Designing a minibinder for a BolA family protein

The surface this binder covers runs along a helical face of the target, across a loop and onto the neighbouring strands. It mixes hydrophobic side chains with histidines and charged residues. The target is a BolA family transcriptional regulator from Rhodospirillales, and the binder is a helical miniprotein of 84 residues.

Target sequence: MTMESIGNTMGMAETIDGKLRTGLSPSNLVVVDDSHHHVGHAGHREGGESHFSVTVVSEKFAGVNRVNRQRMVHELLKDELASTIHALQIKANTPGEVLLGEVISE

Starting binder sequence: PSEREVVRRDLAKLRRYLRRINNGEPLSRADAISAMARLFVLIGGEDEKLGEEVYDAVQNNPDDQKKIKKALKKGIKKAIAAFA

All structures and binding effects described here are computed predictions, not laboratory measurements. Mutations always refer to the binder, and target residues are marked as such. Each variant is built on and compared with the baseline, the best design up to that point.

1. What does V6I+A37G do to the starting design? Predicted binding is stronger, and this variant becomes the baseline. In helix 1, V6 rests on target A82, whereas the larger isoleucine also reaches target K78 and D79. In helix 2, glycine gives up most of alanine's packing against target H74 and L81. The wider reach of I6 is a plausible source of the gain, though neither mutation is tested alone.

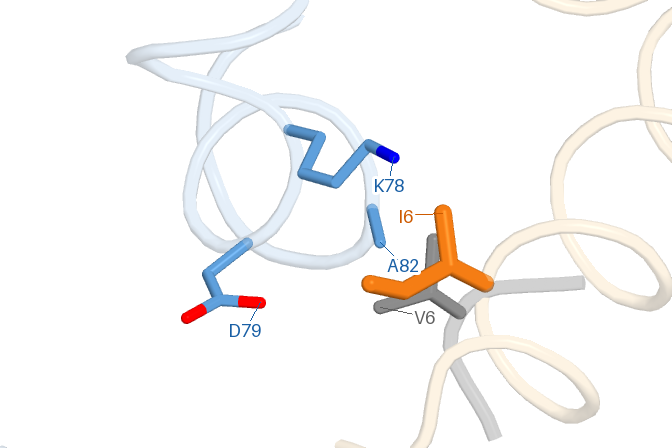
V6I beside target K78, D79 and A82, with the old side chain gray, the new one orange and target residues blue. In every panel, a dashed line is a polar contact in that particular model; the description keeps to bonds found in a majority of the models.

2. How does S34T+G51A fare? The modelled interaction gets much weaker. S34, in helix 2, hydrogen-bonds to the backbone of target H86. Threonine bonds to the backbone of target L88 instead, and the binder's R38 also loses its bond to target H86. In helix 3, A51 presses on target V67, which glycine only grazes. Either added methyl group could be disturbing a close fit.

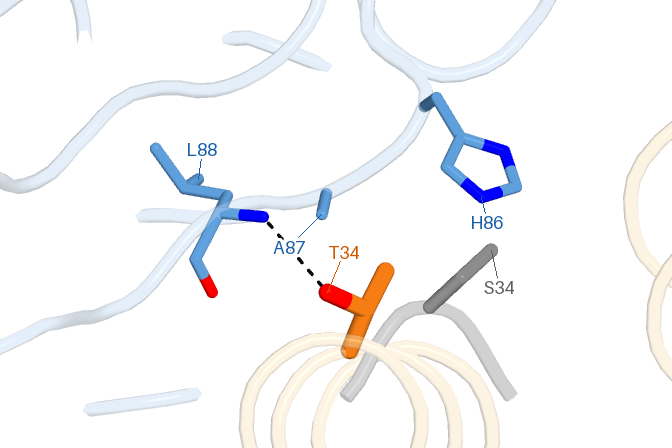
S34T with target H86, A87 and L88.

3. What happens with F40W+E52H? This pair is predicted to weaken binding greatly. In the baseline, F40 of helix 2 lies against target V67 and Q70, while E52 of helix 3 forms a salt bridge with target R66. The variant cannot be placed reliably on the target, so its contacts are unknown. An oversized ring and a lost negative charge are both possible causes.

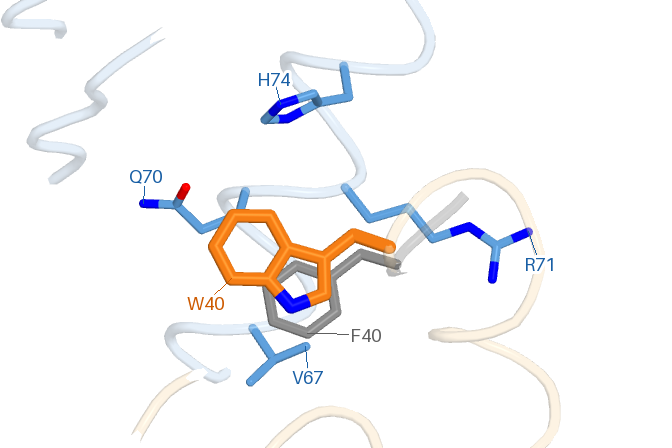
F40W with target V67, Q70, R71 and H74.

4. What is the effect of V41I+G45K? The modelled interaction gets stronger, and both mutations enter the baseline. V41, in helix 2, touches target H74, and isoleucine extends that contact to target K78. In the following loop, K45 reaches target N68, and the backbone of binder I43 gains a hydrogen bond to target R71. Fuller packing along the target helix may explain the gain.

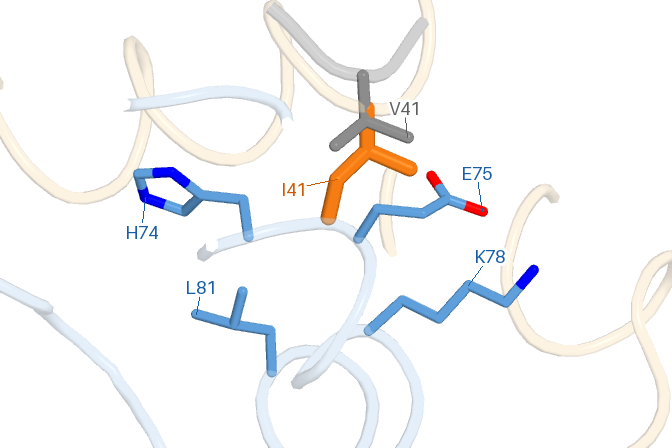
V41I with target H74, E75, K78 and L81.

5. How does F40L+Y55H+D56E compare? Predicted binding is weaker. L40 keeps contact with target V67 and Q70 but loses phenylalanine's packing on target R71. In helix 3, H55 meets the same target residues as tyrosine, R66, V67 and Q70, while E56 loses aspartate's faint contact with target R66. The smaller side chains at 40 and 55 may cover this patch less well.

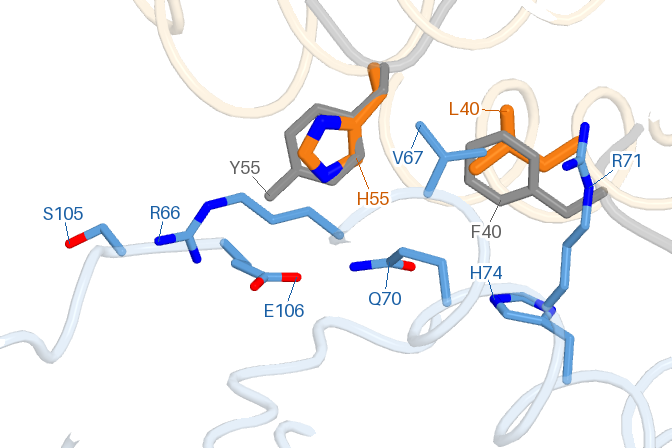
F40L and Y55H with target R66, V67, Q70, R71 and H74.

6. What follows from R29Y+G51R? The pair is predicted to weaken binding sharply. Position 29, in helix 2, only brushes target Q89 with either side chain. R51, however, sets a positive charge against target R71, and the backbones of binder I43 and G44 lose their hydrogen bonds to that residue. Repulsion and crowding are likely causes, and crowding would also fit the result with G51A.

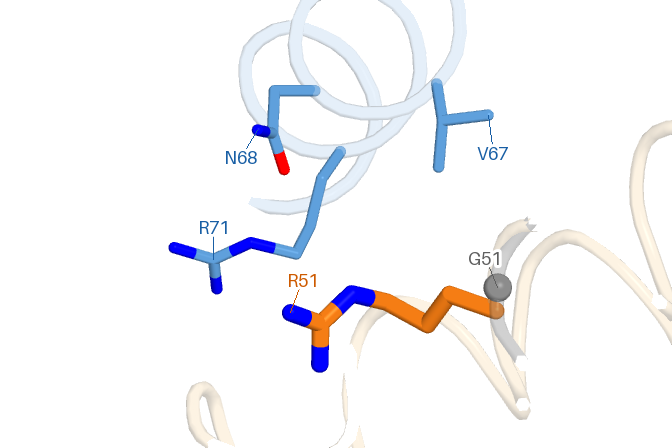
G51R with target V67, N68 and R71.

7. What does R29Q+A30D do? Predicted binding is essentially unchanged, so the baseline stays. Q29 loses arginine's faint contact with target Q89. Next to it, D30 only grazes target H51, H86 and A87, much as alanine does. Both positions appear to lie at the rim of the interface.

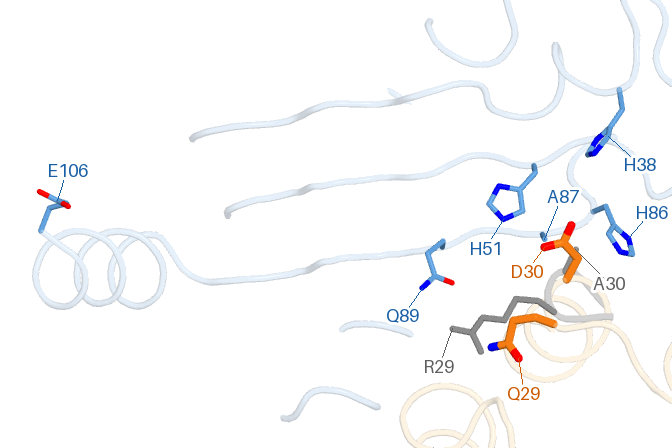
R29Q and A30D with target H38, H51, H86 and Q89.

8. How does R9A+S34A+R38S turn out? The modelled interaction gets far weaker. R38, in helix 2, hydrogen-bonds to the backbone of target L81, I85 and H86, and the short serine makes no lasting contact. A34 lacks the hydroxyl that bonds to target H86, and A9, in helix 1, no longer reaches target A82. Losing the bonds to the target backbone probably matters most, though the three effects cannot be separated.

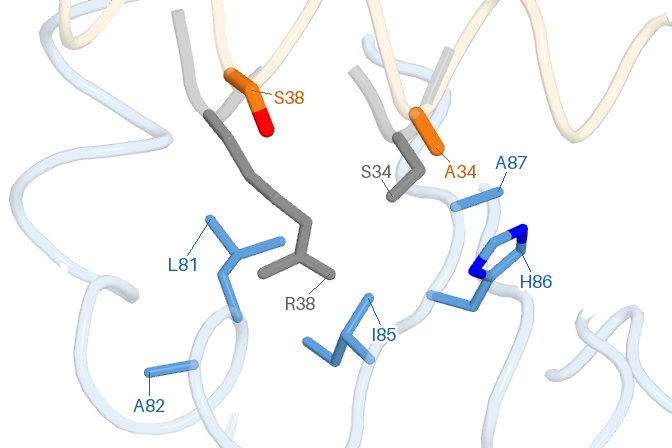
S34A and R38S with target L81, A82, I85, H86 and A87.

9. What comes of A30D+G37N? Predicted binding holds about level, and neither mutation is kept. This time D30 hydrogen-bonds to target H38 and H51. Where glycine offers almost nothing, N37 nestles against target H74, L81 and L88, bonding to H74 and to the backbone of L88. The contacts do not explain why these additions bring no predicted gain.

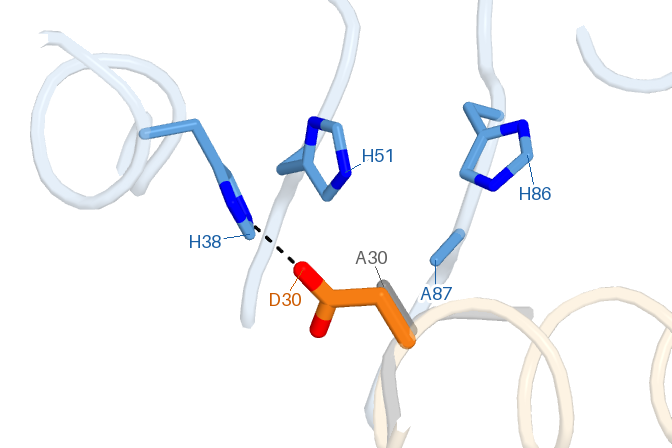
A30D with target H38, H51, H86 and A87.

10. What about Y17H+G37N+N61Y? This combination is predicted to strengthen binding and becomes the baseline. N37 again fills the space beside target H74, L81 and L88, with its amide bonding to H74 and the L88 backbone. Binder Q59 also gains a hydrogen bond to target Q89. Position 17, in helix 1, skims target H86 before and after, and loop position 61 has no lasting contact. N37 is the visible change at the interface, but its neutral showing alongside A30D means it cannot take sole credit.

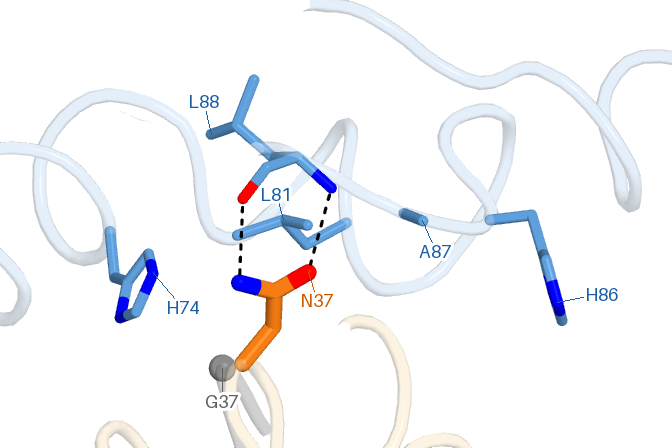
G37N with target H74, L81, H86, A87 and L88.

11. How does R9E+A30I+S34A perform? Predicted binding is weaker. E9 nearly loses the contact that arginine makes with target A82, while I30 adds packing against target H51. A34 touches target H86 and A87 but cannot form serine's hydrogen bond, and binder Q59 loses its bond to target Q89. Each replacement of S34 removes the bond to the backbone of target H86, which suggests that this bond matters.

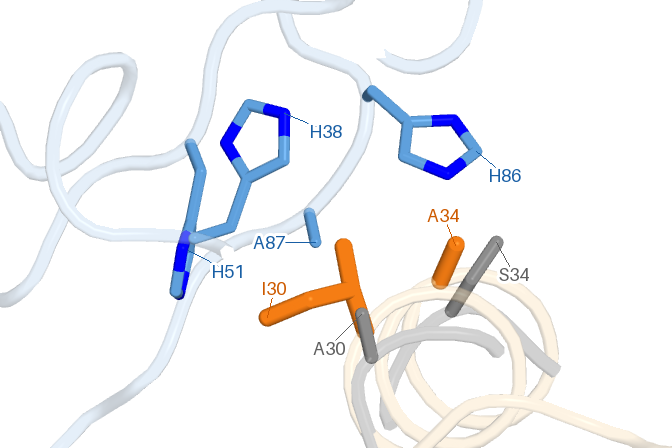
A30I and S34A with target H38, H51, H86 and A87.

12. What is the result of A30D+I80L? The modelled interaction stays about the same, and the baseline is retained. D30 again turns alanine's faint contacts into hydrogen bonds with target H38 and H51. Position 80, in helix 4, makes no lasting target contact with either residue. Polar bonds at an exposed rim may do little more than replace bonds to water.

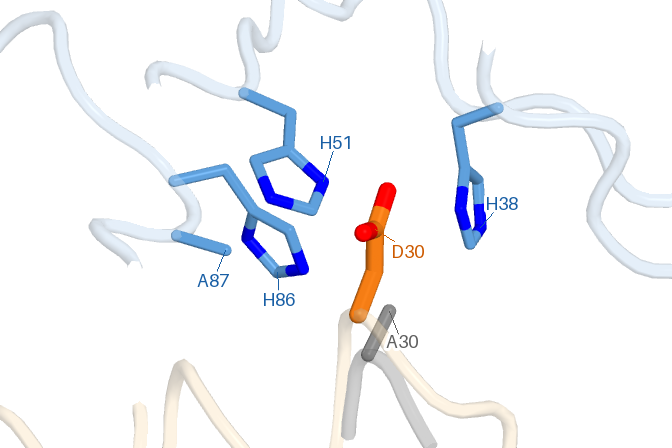
A30D with target H38, H51, H86 and A87.

13. What does R9V+K13T+F40Y change? These mutations are predicted to weaken binding. V9 still touches target A82, and T13, also in helix 1, loses lysine's faint contact with target I85 and H86. Y40 trades packing on target H74 for packing on target R71 and loses its backbone hydrogen bond to R71. Binder I41 also slips off target H74. Together with the leucine and tryptophan variants, this hints that phenylalanine's shape suits the site.

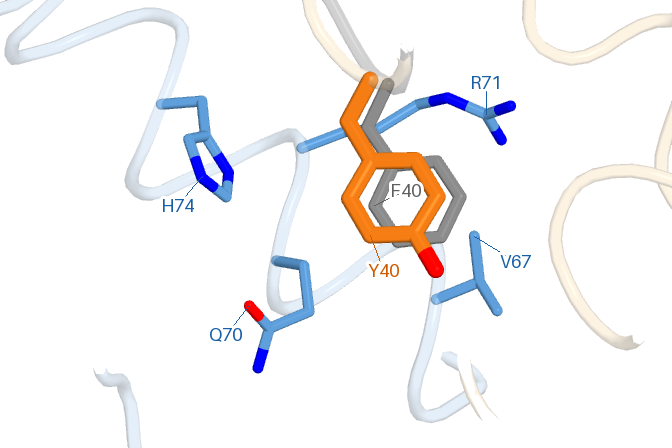
F40Y with target V67, Q70, R71 and H74.

14. How does Q59F+I80L affect the complex? Predicted binding barely moves, so the baseline stands. In helix 3, F59 keeps glutamine's contact with target E106 but cannot hydrogen-bond to target Q89. Binder Y55 gains a bond to target E106, and L80 again has no lasting contact. The bond to target Q89 appears dispensable, or at least replaceable.

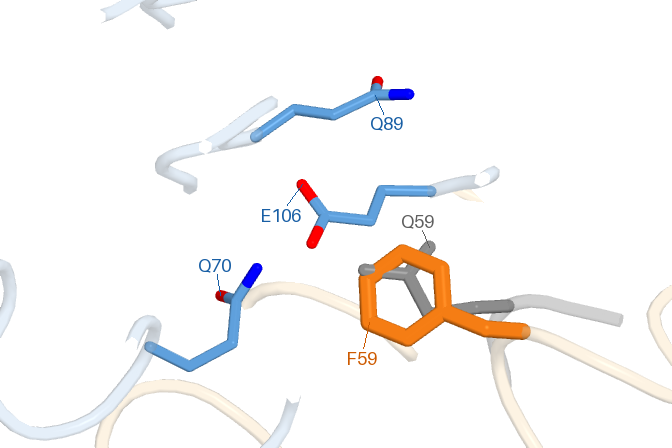
Q59F with target Q70, Q89 and E106.

15. What happens with D10T+K45G? There is no clear change in predicted binding, and the pair is not kept. T10, in helix 1, loses aspartate's light touch on target L81 and A82. Restoring glycine at 45 removes the contact with target N68. That contact seems to add little, which indirectly points to V41I as the more useful mutation in variant 4.

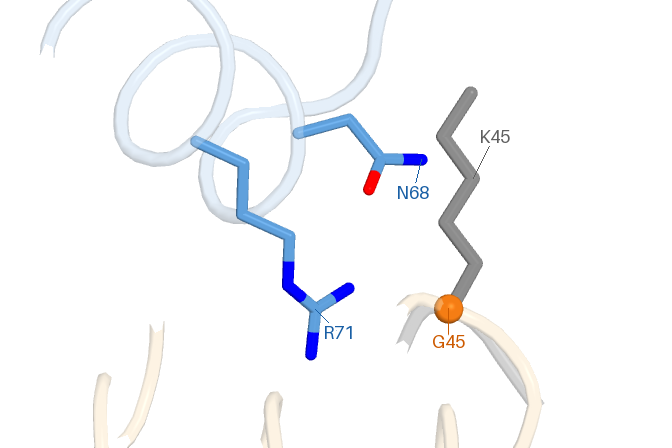
K45G with target N68 and R71.

16. How does D10R+E48D+Y55W fare? Predicted binding is much weaker. R10 grazes target H74 and K78 instead of target L81 and A82. In helix 3, D48 turns a faint contact into hydrogen bonds with target N65 and N68 and a salt bridge with target R71. W55 keeps tyrosine's contact with target R66 but loses target V67 and Q70. A poor fit of the larger ring may outweigh the new polar contacts, although the added positive charge at 10 could also contribute.

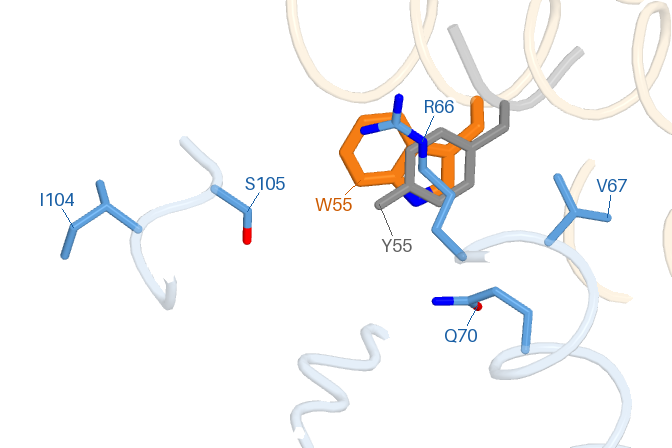
Y55W with target R66, V67, Q70, I104 and S105.

17. What does P1I+R29L do? The modelled interaction is about as strong as before, and the baseline stays. At the binder's N-terminus, isoleucine rests on target D79 just as proline does. L29 loses only a glancing contact with target Q89. Both positions seem tolerant of change.

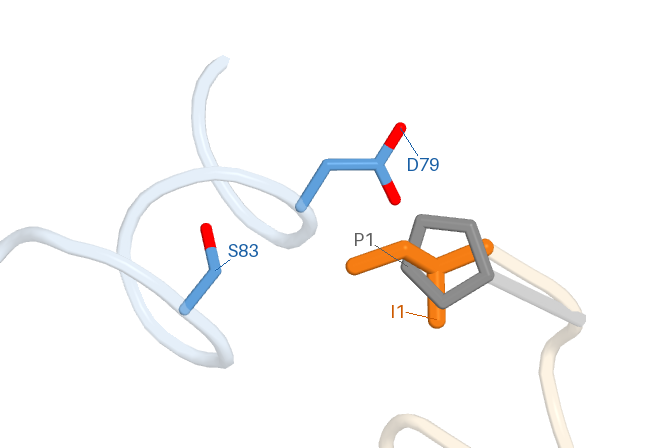
P1I with target D79 and S83.

The best design overall is variant 10, which differs from the start by V6I+Y17H+A37N+V41I+G45K+N61Y. Its predicted binding is much stronger than that of the starting design, and its interface is modelled with confidence.

Final binder sequence: PSEREIVRRDLAKLRRHLRRINNGEPLSRADAISAMNRLFILIGKEDEKLGEEVYDAVQNYPDDQKKIKKALKKGIKKAIAAFA

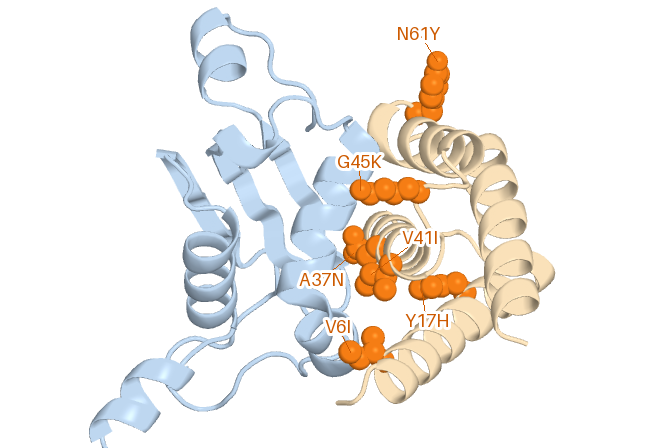
The final complex, with the target pale blue, the binder pale orange and side chains that differ from the start as orange spheres.

The predictions favor a binder whose helix 2 both packs against the target helix and hydrogen-bonds to the adjoining backbone. Because the mutations come in groups, preferences at single positions are inferences. On the polar side, the favored residues are a small hydroxyl-bearing serine at 34 for target H86, a long arginine at 38 for the backbone of target L81, I85 and H86, and probably asparagine at 37 between target H74 and L88. For packing, they are isoleucines at 6 and 41 along target H74 to A82, with F40 and Y55 over target V67 and Q70. Arginine at 9 beside target A82 and an acidic residue at 52 facing target R66 also appear worth keeping.

The predictions argue against reshaping the rings at 40 and 55, removing the hydrogen bonds from 34 and 38, or replacing G51 with a larger residue, especially a positive one beside target R71. Binder positions 1, 29, 45, 59 and 80 appear to allow more freedom, and extra hydrogen bonds from position 30 bring no predicted gain.